# Side-chain changes in a minibinder against D-aminoacyl-tRNA deacylase

The target is bacterial D-aminoacyl-tRNA deacylase: MRVLLQRVRTASVEAGGEQVAKIGPGLLLLVGFGEADRGDWQSKIDRAAEKLVNLRVFANDRGRLDHSVVDIHGDILAVPQFTLYGKSHKGRRPDFTDAMDPAVASPAFDAFRTALESALGKTVPAGVFGAEMQVTLVNDGPLTLQFEF

The starting binder has 92 residues: GRDTVRAGRDPAEPLSRANLDVPVLVITLWRDGDEYAMDTIEARREGDAIVQKMKLDQRFPTREALLARAEAAAERFRARHPAGATIIISVR

A model of the two together, with the target as the first chain:
Amino acid sequence: MRVLLQRVRTASVEAGGEQVAKIGPGLLLLVGFGEADRGDWQSKIDRAAEKLVNLRVFANDRGRLDHSVVDIHGDILAVPQFTLYGKSHKGRRPDFTDAMDPAVASPAFDAFRTALESALGKTVPAGVFGAEMQVTLVNDGPLTLQFEF
Amino acid sequence: GRDTVRAGRDPAEPLSRANLDVPVLVITLWRDGDEYAMDTIEARREGDAIVQKMKLDQRFPTREALLARAEAAAERFRARHPAGATIIISVR
């Protein structure tokens, strides 16, 4: 499971020409599941949600990164992103770097969103799984981090 | 299992603050079964901020349709930034 985290002043998602999600200060998460996650993605989403919600990437009164998204009363926007996993080869063995089958990845993404909502204590707006999306953001910092679960 | 906070592949790595002397477009191309797919990520400096615009999970039935759309995206981006633009193409 891979997550690209961006600290944002604002972020929004459009799908089908309509805005489907928007946040103010908080975190934009691009989320991908790999074929290797098929057996254990349920445990990975719980660990990922707990870690990301408690991640201290917001400045305190002294300008040190000491606050979580919860501490600042910030938001999380979750976007499904398959390009965090690439297929490098056709035709020999299952490549553990391959993206998860959409039929399993869609419910895994929905469950991850629910885990984030439970950890954050508020609604987590999301992108649309399998749709063409436009994501617009103002990066805060910038700060961009990658995680592998 | 281990959680890693390691810097994995960052698809936004070409968009690091040090690399925004001009606006940047990153085009990522891949094949997913019988479909061809593209992401486009634009980044520019706007005052003290970095503004990004991403078009994710664009799907095409043919390689020719994908490449034509990628070329059109690059041409439109250059036209919007006549003072200079960087275009990065990644094939996966």

In the starting model, binder strand 4 pairs with the target strand running from M133 to N139, through the backbones of I50, Q52, M54 and L56. Binder W30 and D39 meet target T83, while the binder's N-terminal region lies against target Q146 to F149. Everything said here about binding comes from computed structures and outcomes, with nothing measured.

## I50R

I50R is predicted to diminish binding sharply. In the starting design, binder I50 makes a backbone hydrogen bond with target N139 and rests against target P142. The arginine variant has no reliable docked structure, so its contacts cannot be read. A long, charged side chain is probably a poor partner for the nonpolar proline ring.

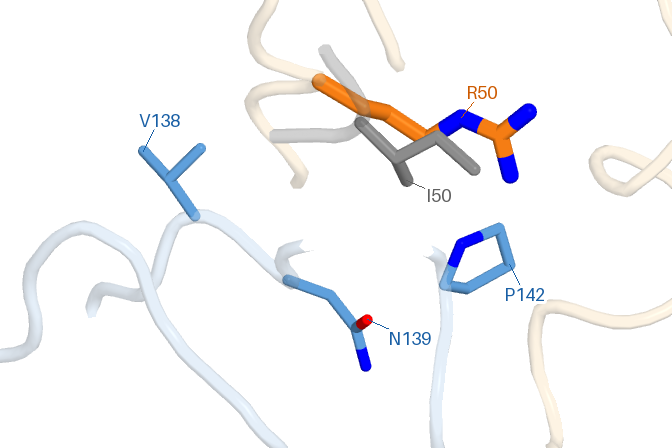
I50R near target V138, N139 and P142, with the old side chain in gray, the new one in orange and target residues in blue. Only one of the repeated predictions is pictured each time, with dashes for its possible hydrogen bonds; some don't hold up in repeat predictions, and the text doesn't count them.

## M54R

With M54R, predicted affinity decreases steeply. Binder M54, in strand 4, nestles against target L30 and V135 and pairs with the V135 backbone. This variant also fails to dock convincingly, plausibly because burying a charge among those hydrophobic residues is costly.

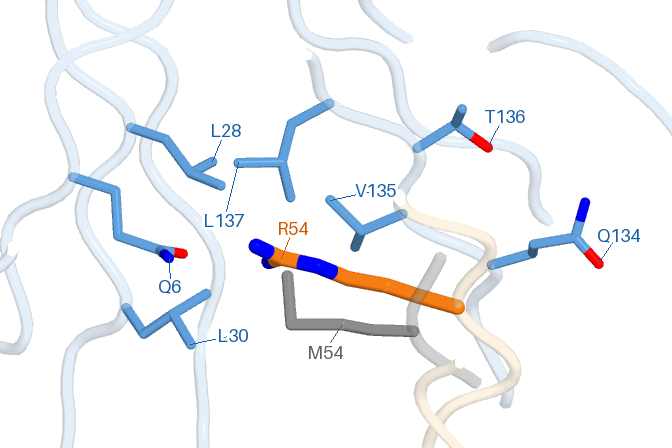
M54R laid onto the earlier design's pose, near target Q6, L30, V135 and L137.

## D10H

D10H outperforms the starting design in silico and becomes the best design so far. The binder's loop aspartate lies against target Q146 and forms a hydrogen bond to it involving the backbone. Histidine trades these for packing against target L4 and L84, and its largely neutral ring likely suits leucines better than a carboxylate would.

Elsewhere, binder S16 gains contact with target T144, binder P11 leaves target L84, and binder D3 loses its salt bridge to target R47 and its contact with F149.

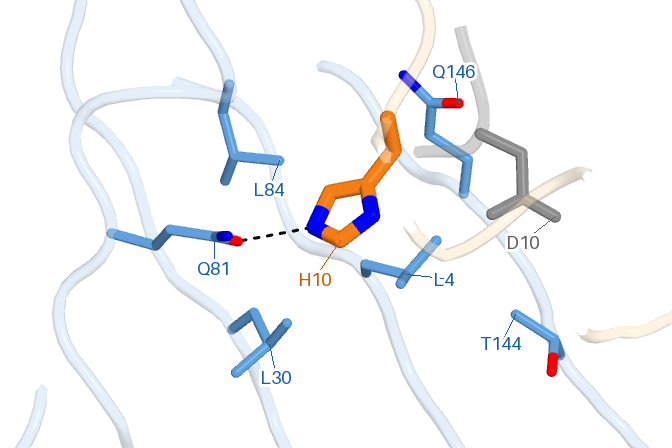
D10H near target L4, L84, T144 and Q146.

## D32N+R92E

D32N+R92E is computed to be unfavorable relative to the D10H design. Binder position 32, in strand 2, has no persistent target contact with either residue. At the binder's C-terminus, R92 hydrogen-bonds to the target T83 backbone and leans on Y85, whereas glutamate moves to target G86 and the K87 backbone. Binder Q52 also gains a hydrogen bond to target N139. Losing the arginine's contacts may be the cost, but the two changes are not tested separately.

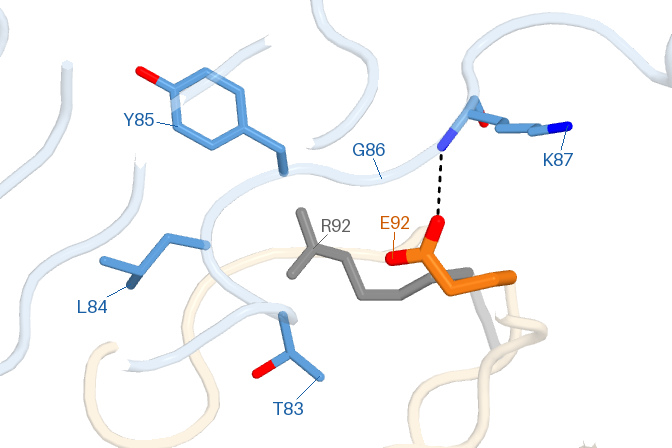
R92E beside target T83, L84, Y85, G86 and K87.

## V51E

V51E leaves predicted affinity essentially unchanged, so it is not kept. Although binder position 51 belongs to the pairing strand, both valine and glutamate only graze target L137 and V138. Binder K53 loses contact with target Q134. Neighboring side chains on a strand point in opposite directions, which may explain why a charge is tolerated right beside position 50.

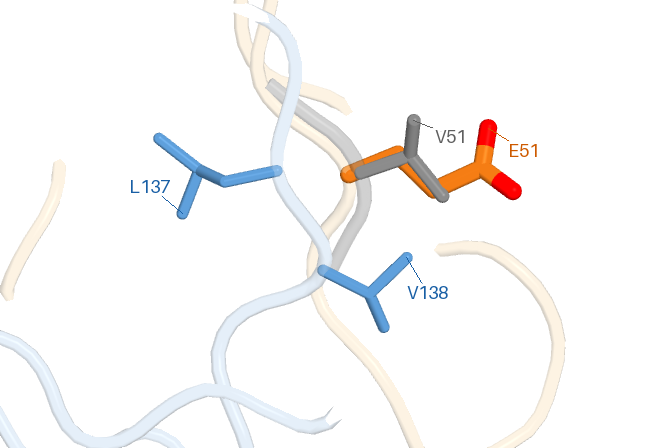
V51E beside target L137 and V138.

## I50Q

I50Q underperforms the D10H design by a wide margin in silico. Isoleucine's contacts with target N139 and P142 give way to a complex that cannot be modelled with confidence. Glutamine is neutral, so charge alone is unlikely to explain the arginine result. The position seems to want a compact, nonpolar side chain.

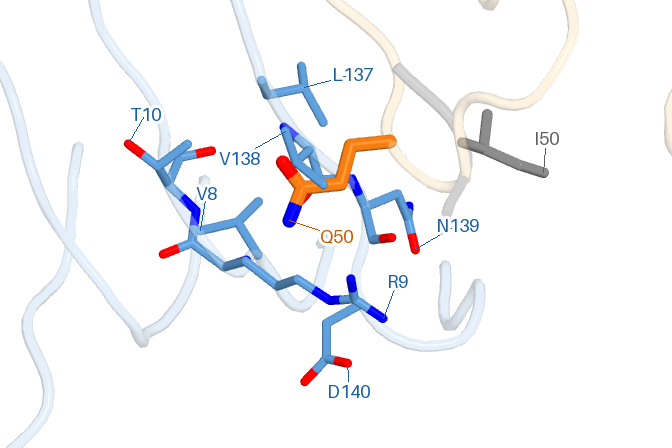
I50Q laid onto the earlier design's pose, near target R9, V138, N139 and D140.

## I50V+R92Q

Together, I50V+R92Q are computed to be about neutral, and D10H remains the best design so far. Binder V50, branched and hydrophobic like isoleucine, preserves both the backbone bond to target N139 and the contact with P142. Binder Q92 keeps the hydrogen bond to the target T83 backbone but loses Y85. That ring contact therefore looks dispensable, at least in this combination.

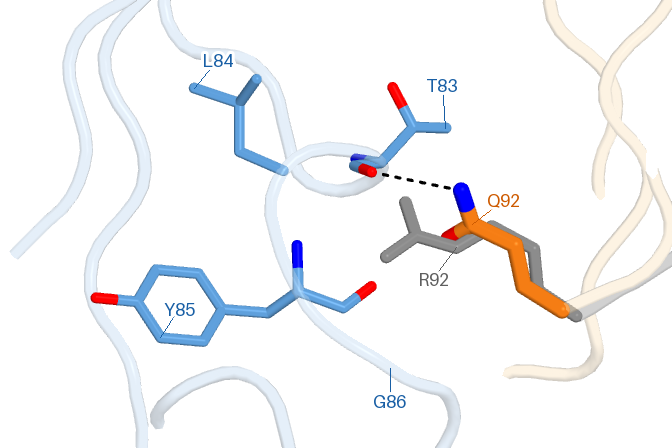
R92Q beside target T83, L84, Y85 and G86.

## V5E

Predicted affinity hardly moves with V5E, which is dropped. Binder V5, in strand 1, touches target F147 in the starting design but has no stable partner once D10H is in place. Glutamate finds none either, consistent with the flat result.

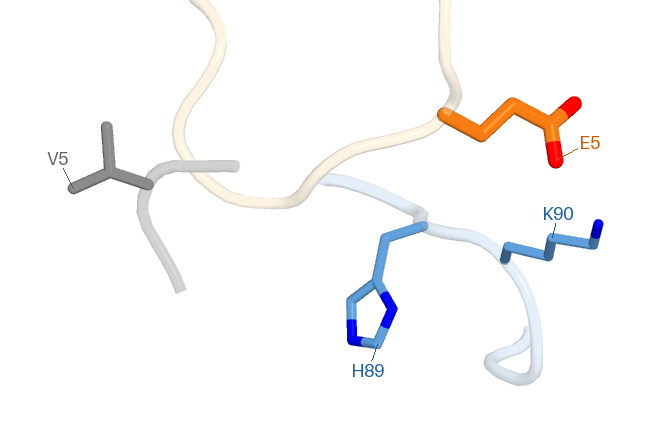
V5E, with the old binder laid onto the new pose, near target H89 and K90.

## A12D+D57R

A12D+D57R performs on a par with the D10H design in silico and is not adopted. In binder helix 1, A12 brushes target L4, and aspartate loses even that. In the loop after strand 4, R57 packs against target F82, G130 and A131, which D57 only skims. The pose shifts, with binder D3 regaining target R47 and F149 and binder T4 pairing with the target E148 backbone. These added contacts bring no net predicted benefit.

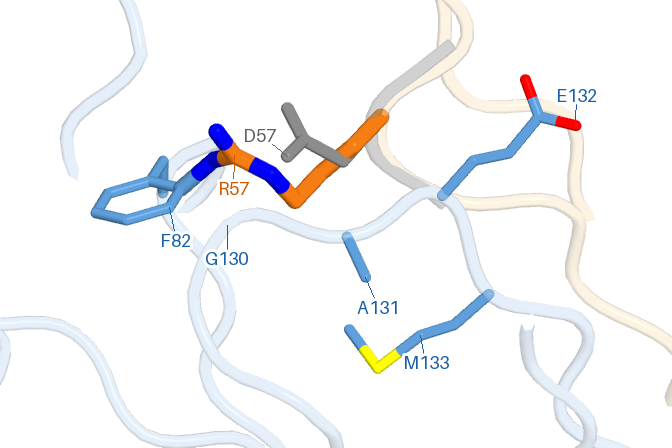
D57R near target F82, G130, A131, E132 and M133.

## D39E+Q58W

D39E+Q58W is predicted to destabilize the complex compared with the D10H design. In binder strand 3, glutamate retains D39's hydrogen bonds to target Q81 and T83 but loses its packing against T83. In strand 5, W58 stays against target E132, as glutamine does, and adds a hydrogen bond to the M133 backbone.

Binder V5 picks up target F147 and binder Q52 bonds to target N139, while binder S16 loses target T144. The longer acid or the bulky ring may fit less well, but these mixed contacts do not settle which.

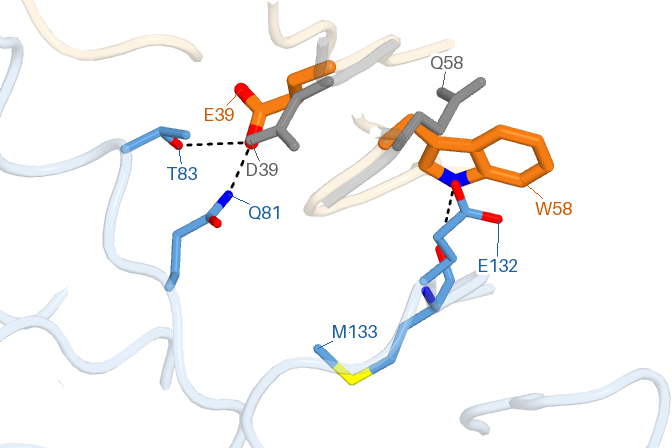
D39E and Q58W with target Q81, T83, E132 and M133.

## R2A

R2A makes no appreciable difference to predicted binding and is left behind. The binder's R2, in the N-terminal loop, has no lasting target contact, and alanine just reaches target E148. Binder D3 again recovers target R47 and F149 without a net gain, suggesting that those contacts are worth little.

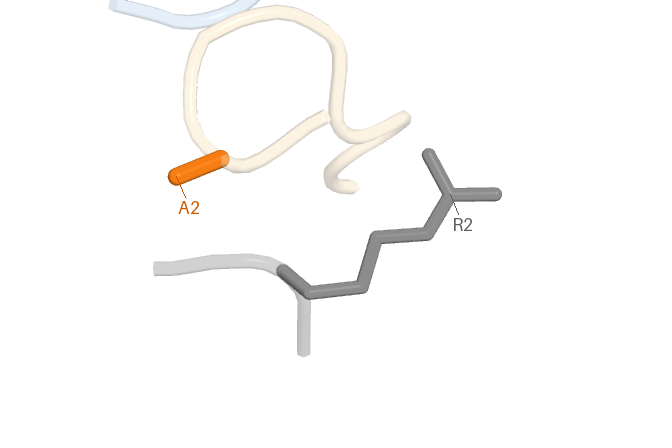
R2A, with the old binder laid onto the new pose and no target residue close enough to draw.

## I50V+D57G

I50V+D57G is predicted to boost binding over the D10H design and takes over as the best design so far. Binder V50 maintains isoleucine's contacts with target N139 and P142. Binder G57 only grazes target E132, giving up aspartate's faint contacts with F82, G130 and A131. The pose shifts: binder Q52 gains a hydrogen bond to target N139, while binder S16 and L56 stop packing against target T144 and V135, respectively.

Glycine may relax the loop or relieve repulsion near target E132. However, the charge is also removed in A12D+D57R without a gain, and neither I50V nor D57G is tested alone, so the credit belongs to the pair.

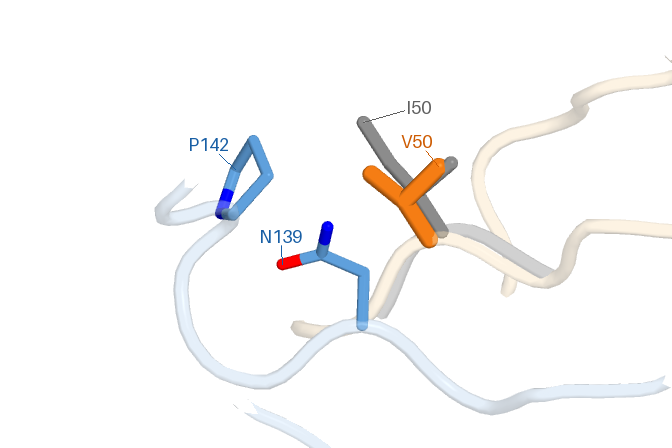
I50V beside target N139 and P142.

## D3T+S16M

Predicted affinity increases when D3T+S16M is added, making this the best design so far. Binder position 3 has no consistent target contact before or after. In helix 1, M16 reaches target T144 and Q146, where serine makes no steady contact in the preceding best design. Methionine's longer, flexible side chain plausibly fills a gap over this target strand, although a contribution from D3T cannot be excluded.

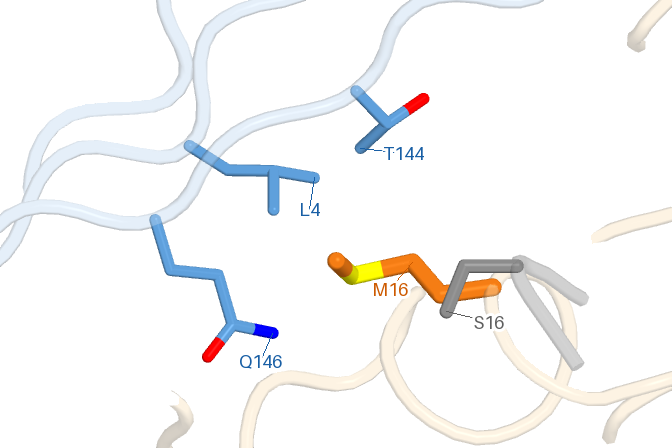
S16M near target L4, T144 and Q146.

## V50G

V50G is computed to be strongly unfavorable against the best design so far. Binder G50 still makes the backbone bond to target N139 but has no side chain to cover P142. Binder A12 also loses target L4, and binder R92 is no longer near the like-charged target R2. Backbone pairing alone appears insufficient here, and glycine's flexibility may also weaken the strand.

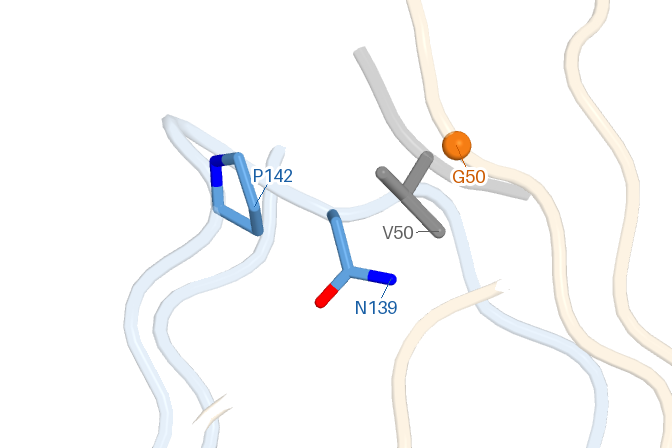
V50G beside target N139 and P142.

## A37V+Q58K

A37V+Q58K underperforms the best design so far in silico. Binder position 37, in strand 3, makes no sustained target contact either way. Binder K58 keeps glutamine's packing against target E132 and adds a salt bridge, so the contacts do not explain the decline. An exposed salt bridge can be worth little, or valine may disturb the binder's own fold.

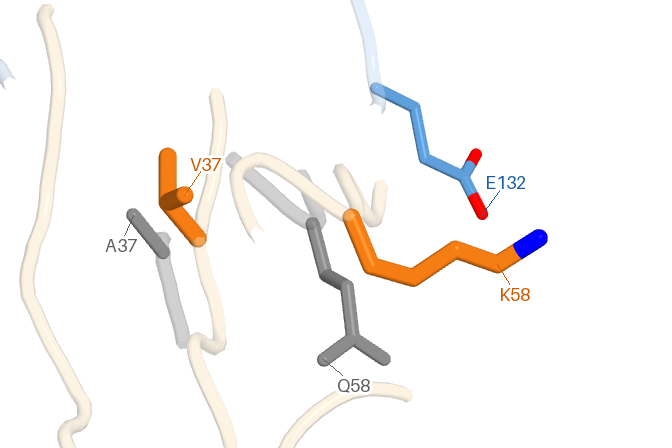
Q58K and A37V, with target E132.

## What this target wants from a binder

The best design overall carries D3T+D10H+S16M+I50V+D57G. It far outperforms the starting design in silico and has a confidently predicted interface.

Its sequence is: GRTTVRAGRHPAEPLMRANLDVPVLVITLWRDGDEYAMDTIEARREGDAVVQKMKLGQRFPTREALLARAEAAAERFRARHPAGATIIISVR

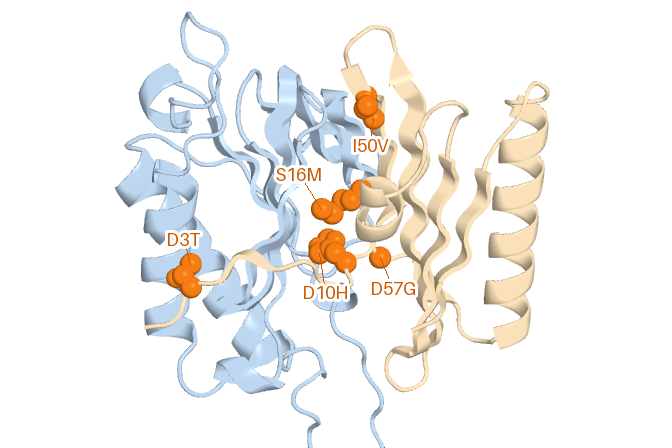
The final complex, with the target in pale blue, the binder in pale orange and side chains that differ from the start as orange spheres.

The predictions favor an intact binder strand 4 paired with target M133 to N139. Position 50 needs a branched hydrophobe, valine or isoleucine, against target P142, and methionine suits position 54 against target L30 and V135. Binder Q52 hydrogen-bonds to target Q6 and N139, and W30 and D39 hold target T83, although none of the three is changed on its own.

Around that core, the models favor histidine at binder position 10 near target L84, methionine at 16 over target T144 and Q146 (with D3T), and glycine at 57 (with I50V). Binder positions 2, 5 and 51 tolerate the changes tried.

The clearest things to avoid are arginine, glutamine or glycine at 50 and arginine at 54. D32N+R92E, D39E+Q58W and A37V+Q58K are disfavored as pairs, and an extra salt bridge or hydrogen bond at the periphery does not by itself promise higher predicted affinity.